# Side-chain changes in a nanobody against an Alloprevotella DUF1934 protein

Target, a DUF1934 domain-containing protein from Alloprevotella: MPKQIAITTRLVTRIDNEEEIIEQAVDGLLDIGPENHMLRFTEQDQQTQVHLLVSEERTQLRRNGSFSSAMRFTQGGRFESTYQTPHGPLQMHVVTKQYHTNYDAEGGTLETAYELYLSGRFISQNKLLITWKVYK

Starting nanobody (VHH): EVQLVESGGGLVQPGGSLRLSCTTSTSARFFILQGWYRQAPGKQRELVASILSRWSSIYADSMKGRFTISRDNARNTVFLEMNNLTTEDTAVYYCNAVRLLFAGELVDYWGQGTQVTVSS

Backbone model:
């Protein structure tokens, strides 16, 4: 039985000496599996559905909206993807520098720090924090 | 809210020059790709030029070596300088920008378009 949760996300992206912070707070659903937790929510734009499959070793992220996309975070890992953009195909990869989770049946946190590369060029440093808590 | 506003279109004689501008409502440093498309009557939209993030790496469309894309981060503006224009360059020119959102996902934005007409 899925549990109702309150979710907050905070992404800090640094490019050169500038930072951008994107925050959202939404309600969502939690499905507890034997080796992982699935978080499901709709982003504040009301169109993009997000599925987070969180485990101690990795998180898989899928987004379904105007674009469908996938991302994977695991300590020290590299995840590669090719995105189709209006400017043509774009090679992307992410290098996960830090991955930490702490969660139980009542809620938890996911913290990951990663570097983003496009066509082999370093673009940004990113820190993503996701926190969720089950409604009583 | 991300908004792209094009300007600089208009009527110009063959051989003339125009400079198109696309100003964004947020810092241009966080748009990883920006560029220009055009669409002439009865034709499909085609890429004209693009610029990659802050490295000025360019997927330049060298259609005739006459167009140059550039970016001014302080003004959040991308420019398309068009020189030695011909009637074949008549089209609506659209600005496009691609931005990183949540967890490395990409989203794009389009401007409304600006008309360029090359005619005697």
């Amino acid at each position: 039985m899925p549990k109702q949760i309150a979710i907050t996300t905070r992404l800090v992206t640094r490019i050169d000496n500038e930072e951008e912070i994107i925050e959202q707070a939404v309600d969502g659903l939690l499905d507890i599996g034997p080796e992982n937790h699935m978080l499901r929510f709709t982003e504040q734009d009301q169109q993009t559905q997000v599925h987070l499959l969180v485990s101690e070793e990795r998180t898989q992220l899928r987004r379904n909206g105007s674009f469908s996309s996938a991302m994977r975070f695991t300590q020290g890992g590299r995840f590669e993807s090719t995105y189709q953009t209006p400017h043509g195909p774009l090679q992307m990869h992410v290098v996960t520098k830090q991955y930490h989770t702490n969660y139980d049946a009542e809620g938890g946190t996911l913290e990951t720090a990663y570097e983003l590369y496009l066509s082999g060029r370093f673009i940004s440093q990113n820190k993503l924090l996701i926190t969720w808590k089950v409604y009583k | 809210e991300v908004q792209l506003v094009e300007s600089g279109g208009g009527l110009v004689q063959p051989g003339g020059s125009l400079r198109l501008s696309c100003t964004t409502s947020t810092s241009a440093r966080f748009f990883i790709l920006q560029g220009w498309y055009r669409q002439a009557p009865g034709k499909q939209r085609e890429l004209v030029a693009s610029i990659l993030s802050r490295w000025s790496s360019i997927y330049a469309d060298s259609m005739k070596g006459r167009f140059t894309i550039s970016r001014d981060n302080a003004r959040n503006t991308v420019f398309l300088e068009m020189n030695n224009l011909t009637t074949e360059d008549t089209a609506v020119y659209y600005c496009n920008a691609v931005r990183l959102l949540f967890a490395g996902e990409l989203v794009d934005y389009w401007g409304q378009g600006t008309q360029v007409t090359v005619s005697s």

The target site lay mostly on strands. It combined a hydrophobic surface (including L11, M71, F73, L90, M92, L118 and L128) with an acidic stretch (D16, E18, E19, E20), the charged residues E43 and R63, and a loop carrying P86 and H87. Numbering is sequential along each chain and follows no antibody scheme.

None of these nanobodies was made or assayed, so all structures and binding effects are computed predictions.

## 1. R54T

With R54T, predicted binding came out about equal to that of the starting design. In CDR2, the arginine had formed a salt bridge with target D16, whereas threonine only grazed target R121. That charge pair appeared dispensable, although new CDR3 contacts with target M71 and M92 may have offset its loss. The starting design was retained.

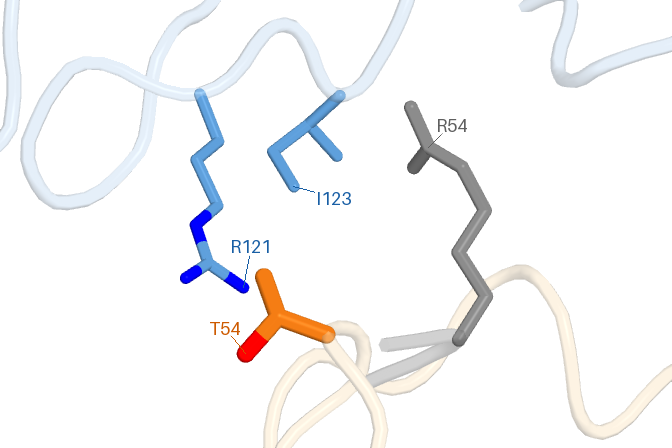
R54T near target R121 and I123, with the old binder laid onto the new pose, the old side chain gray, the new one orange and target residues blue. The close-ups each come from a single predicted structure, whose polar contacts are dashed; the text counts only contacts that most of the models share.

## 2. A103P

The predicted effect of A103P on binding was positive. This CDR3 alanine had touched target F73, while proline reached M71, Y114 and L128 as well. The backbone of neighboring binder G104 also gained a hydrogen bond to target S69.

Proline adds nonpolar surface and restricts the backbone, so it plausibly both filled the hydrophobic patch and steadied the loop. A103P was carried forward.

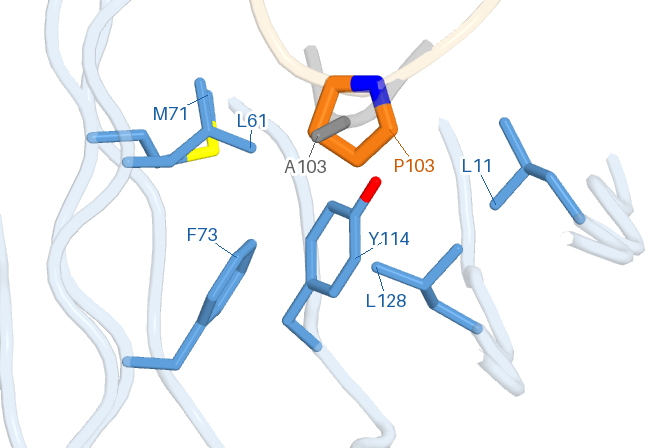
A103P among target L11, M71, F73, Y114 and L128.

## 3. L33D/G104F

The L33D/G104F change seemed to hurt predicted binding. In CDR1, L33 had rested against target T85 and H87, but aspartate hardly reached H87. In CDR3, phenylalanine added contact with target T9 and kept the glycine's backbone hydrogen bond to target R63, while losing the one to S69. Binder Y37 also let go of target P86.

Either a looser hold on the target loop or the loss of glycine's backbone freedom could have been responsible. Neither change was kept.

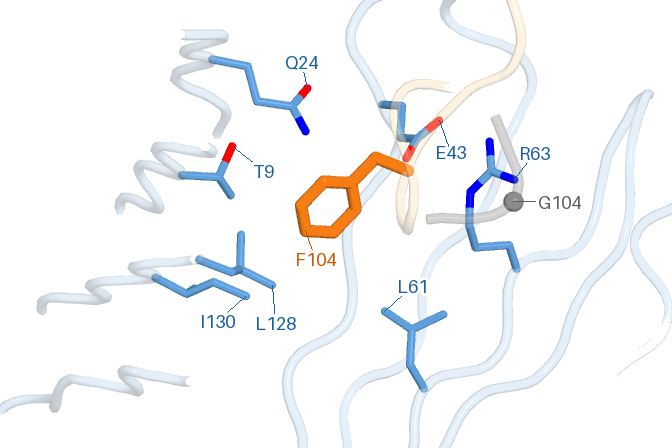
G104F near target T9, L61 and R63, with the old binder laid onto the new pose.

## 4. L33R/S50K

Next to the best design so far, the L33R/S50K variant was predicted to bind worse. Binder L33 and S50 (CDR2) had both lain against target H87. Arginine instead formed salt bridges with target E18 and E20, lysine found no stable partner, and the nanobody adopted a different pose.

Pairing charges with the acidic stretch apparently did not make up for the original fit around the loop. The variant was dropped.

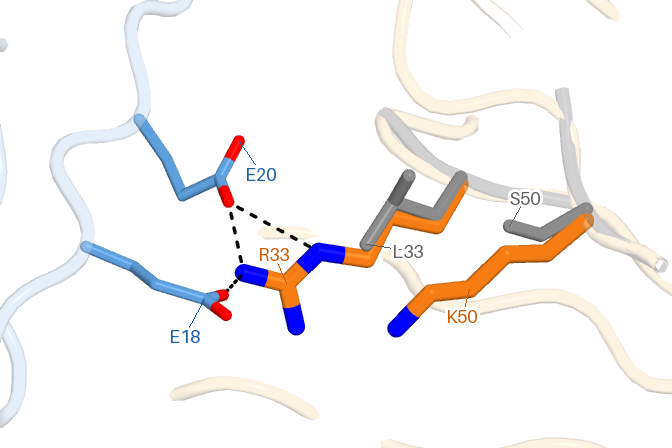
L33R/S50K with target E18 and E20, the old binder superimposed on the new pose.

## 5. V107E

In the model, the V107E variant seemed to bind about as strongly as the best design so far. Neither side chain at this CDR3 position made lasting contact with the target, which probably explains why the added charge mattered little. Valine stayed.

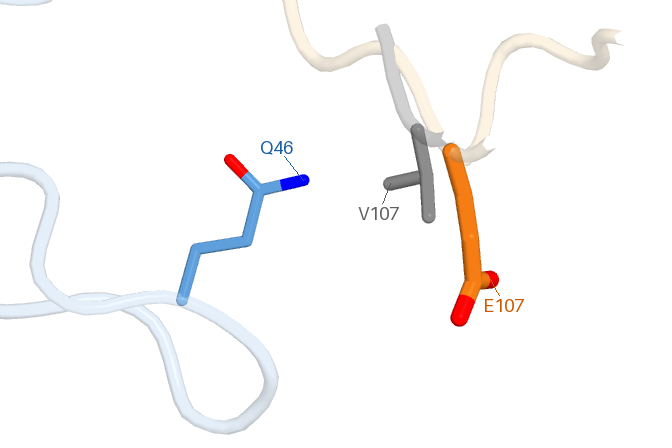
V107E shown with target Q46.

## 6. R54S/F102Q

R54S/F102Q had essentially no effect on predicted binding. Binder R54, now paired with target E18, gave way to a serine with no steady contact. In CDR3, F102 had packed against target T9, L61, L128 and I130, while the polar glutamine lay against R63 instead.

Losing that much packing cost surprisingly little. New links from binder S27 to target E18 and from binder R29 to target D16 may have compensated. The changes were not adopted.

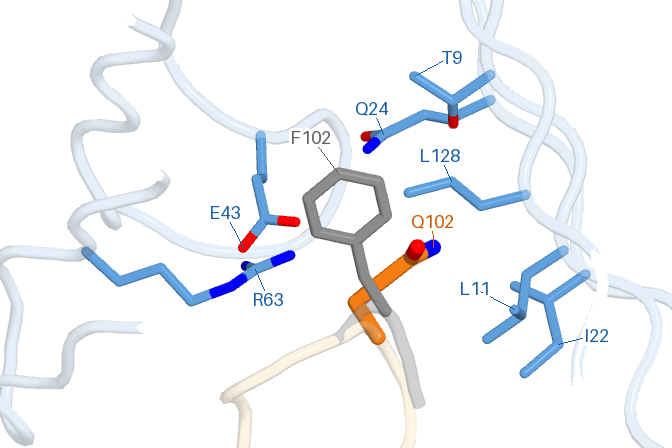
F102Q with target T9, L11, R63 and L128.

## 7. E105S

With E105S, computed binding came out level with the best design so far. This CDR3 glutamate had leaned on target R63 while sitting close to the like charge of target E43. Serine removed that likely repulsion, kept the R63 contact and added a hydrogen bond to it. The local chemistry looked favorable but brought no net gain, so E105 remained.

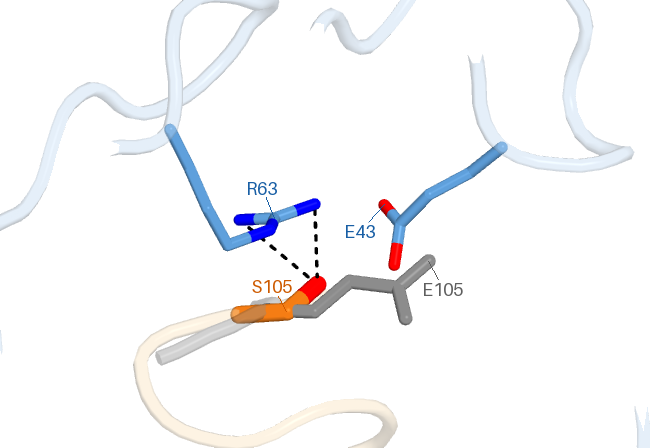
E105S beside target E43 and R63.

## 8. R99K/F102W

The modelled effect of R99K/F102W on binding was neutral. In CDR3, lysine preserved the arginine's salt bridge to target E20. Tryptophan covered the same target residues as phenylalanine, plus F41. Both conservative changes seemed to do much the same job as the originals, and neither was retained.

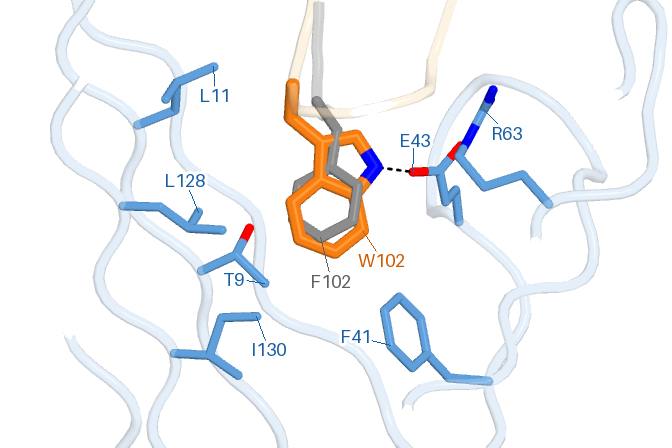
F102W among target T9, F41, L128 and I130.

## 9. I32L/R54T

The I32L/R54T change seemed to help predicted binding. In CDR1, I32 had contacted target L118, whereas leucine settled against target L90 and M92. Binder position 54 gave up its salt bridge to target E18, and the threonine packed against target L118 and R121. Binder L33 also reached target L90.

Together the changes appeared to cover more of the hydrophobic surface. R54T alone had been neutral, which hints at a role for leucine or for the combination, but I32L was never tried separately. Both were carried forward.

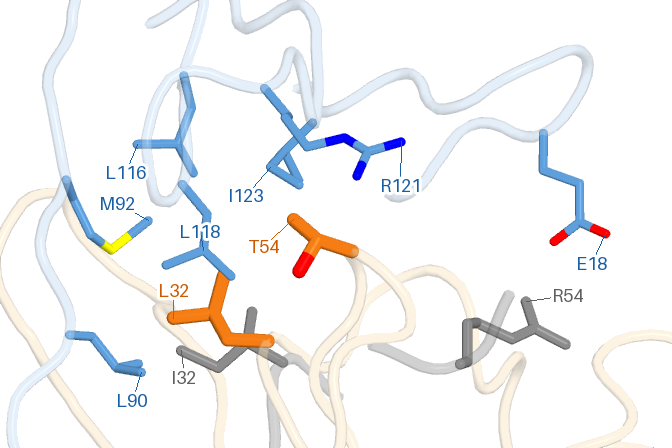
I32L/R54T with target E18, L90, M92, L118 and R121.

## 10. V98L/F102L

Next to the best design so far, the V98L/F102L variant was predicted to bind about equally well. In CDR3, V98 had only skimmed the target loop, and the longer leucine made firmer contact with target T85 and H87. Binder L102 left the phenylalanine's patch around target L61 and L128 for I22 and Q24.

Binder L47 and S50 meanwhile lost contact with target H87, so gains and losses may have cancelled. The variant was set aside.

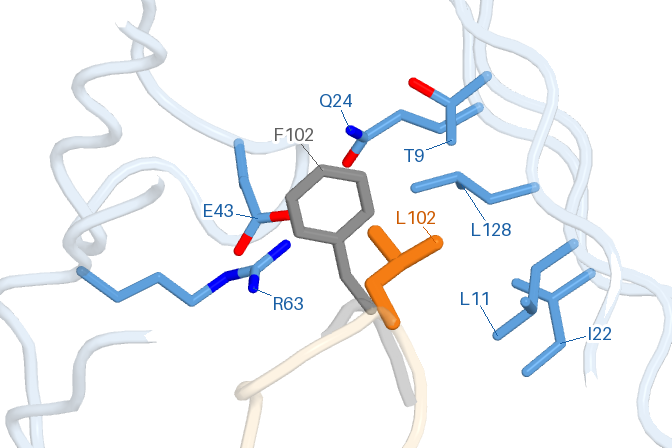
F102L with target T9, I22, Q24 and L128.

## 11. S27N/R29Y/F102L

In the model, the S27N/R29Y/F102L variant seemed to bind more strongly than the best design so far. In CDR1, asparagine maintained the serine's hydrogen bond to target E18. Tyrosine still packed against E18 but lacked the arginine's salt bridges to target D16 and E18. Binder L102 again moved to target I22 and Q24.

The contacts offer no clear explanation for the gain, and no single change can take the credit. All three were carried forward.

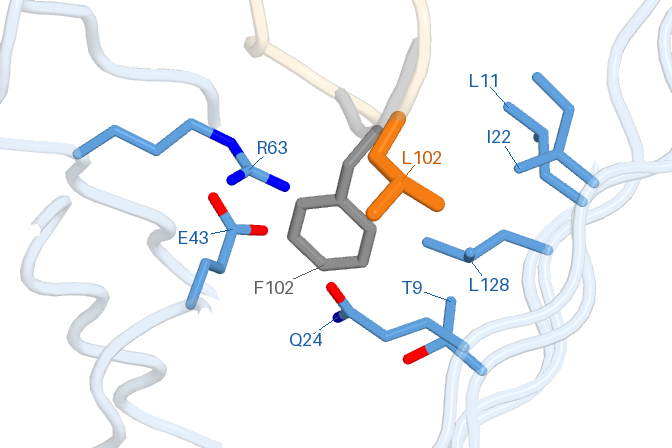
F102L near target L11, I22 and Q24.

## 12. N27S/S56G/E105S

N27S/S56G/E105S greatly weakened predicted binding. Binder position 27 lost its hydrogen bond to target E18, CDR2 position 56 had no steady contact before or after, and S105 still lay against target R63.

Farther away, binder L32 came off target L90 and M92, although binder P103 gained packing against target F73 and Y114. This suggests an unfavorable shift across the interface, beyond the changed residues themselves. The variant was discarded.

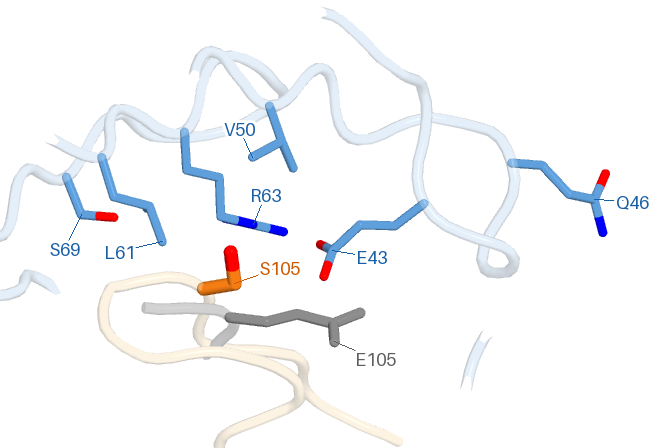
E105S with target E43, Q46, R63 and S69.

## 13. N27L/F30W/L102M

With N27L/F30W/L102M, predicted binding came out weaker than for the best design so far. Leucine's side chain could not reproduce the hydrogen bond from binder N27 to target E18. In CDR1, F30 had spread across target T13, I15, E18, E19 and E20, but the bulkier tryptophan retained only I15. Binder M102 kept the leucine's contacts and added target T9.

The CDR1 losses were the likelier cause, though none of the changes was isolated. None was kept.

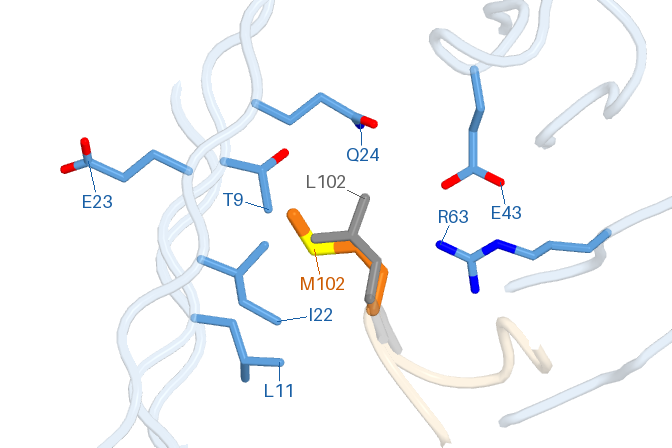
L102M near target T9, I22 and Q24.

## 14. Y29N/V98T/D108N

The computed effect of Y29N/V98T/D108N on binding was negative. Binder Y29 had packed against target E18, while the smaller asparagine only brushed I15 and E18. In CDR3, position 98 lost its faint contact with target T85, P86 and H87, as did position 108 with target F67 and P86. Binder L47 also left target H87.

Several small packing losses may have added up. The best design so far stood.

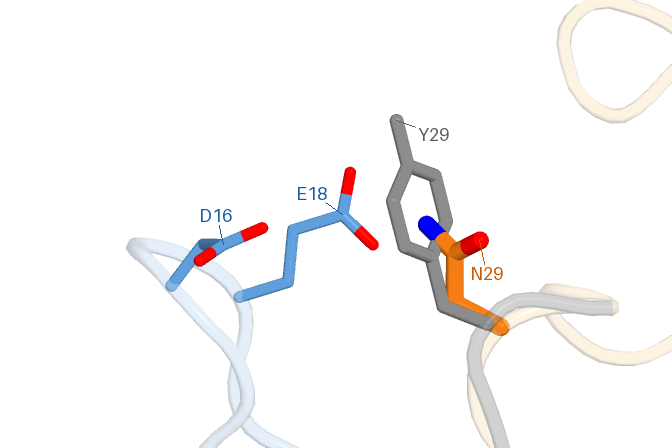
Y29N beside target D16 and E18.

## 15. E105S

The E105S change seemed to hurt predicted binding severely in this background. Serine relieved the like-charge pairing and hydrogen-bonded to target E43 and R63, so local contacts do not explain the result. Elsewhere, binder L32 lost target L90, and binder L100 lost target Y83 and M92.

As in variant 12, binder P103 gained target F73 and Y114 while L32 lost packing. Serine may have shifted CDR3 at the expense of the fit around target L90 and M92. That fit involved binder L32, which was absent in variant 7, where E105S was neutral. Glutamate was retained.

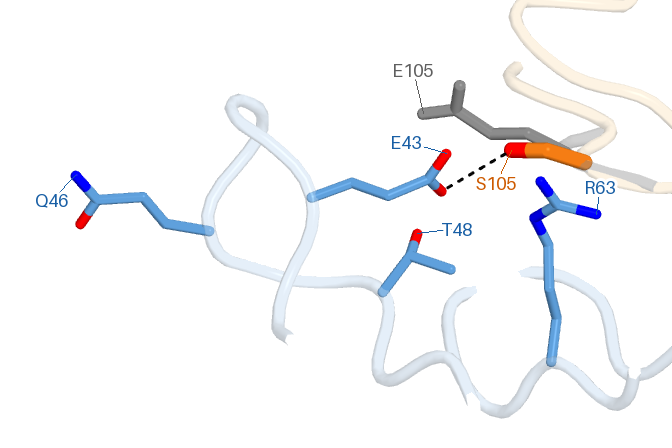
E105S with target E43, Q46, T48 and R63.

## What the predictions favor against this target

The best design overall was variant 11, carrying S27N/R29Y/I32L/R54T/F102L/A103P. It was predicted to bind far better than the start, with a confidently modelled interface.

Its sequence: EVQLVESGGGLVQPGGSLRLSCTTSTNAYFFLLQGWYRQAPGKQRELVASILSTWSSIYADSMKGRFTISRDNARNTVFLEMNNLTTEDTAVYYCNAVRLLLPGELVDYWGQGTQVTVSS

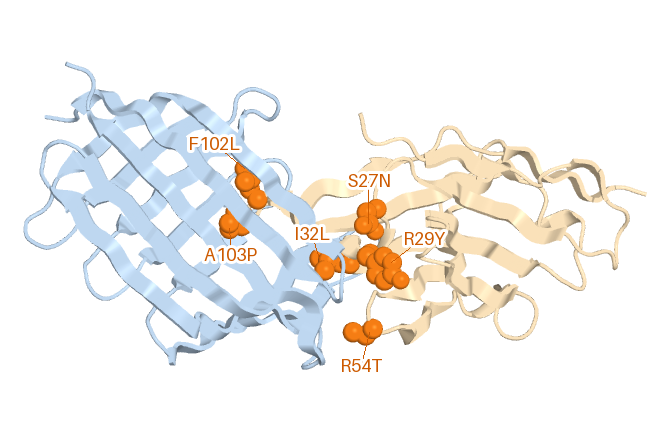
The whole final complex, with the target pale blue, the binder pale orange and side chains that differ from the start as orange spheres.

On the target's hydrophobic surface, the predictions favored well-fitted nonpolar side chains. Binder P103, the only change that helped on its own, ended up against target L11 and L128. Binder L32 and L100 together covered target Y83, L90, M92 and L116, with binder T54 on target L118. Binder position 102 was tolerant and did not need an aromatic ring.

Along the acidic stretch, the preferred binder had a hydrogen-bonding side chain at 27, tyrosine at 29, phenylalanine at 30 and a positive charge at 99 facing target E20. The target's P86/H87 loop was held by binder L33, Y37, L47, S50, N96 and W110.

The predictions argue against charged residues at binder 33 and 50, extra bulk at 30 and 104, and a small residue at 29, although each of these was tried only in combination. They also favor keeping binder E105 in the best design despite its acidic neighbor on the target. Extra salt bridges and hydrogen bonds were unreliable signs of improvement, especially when packing was lost elsewhere.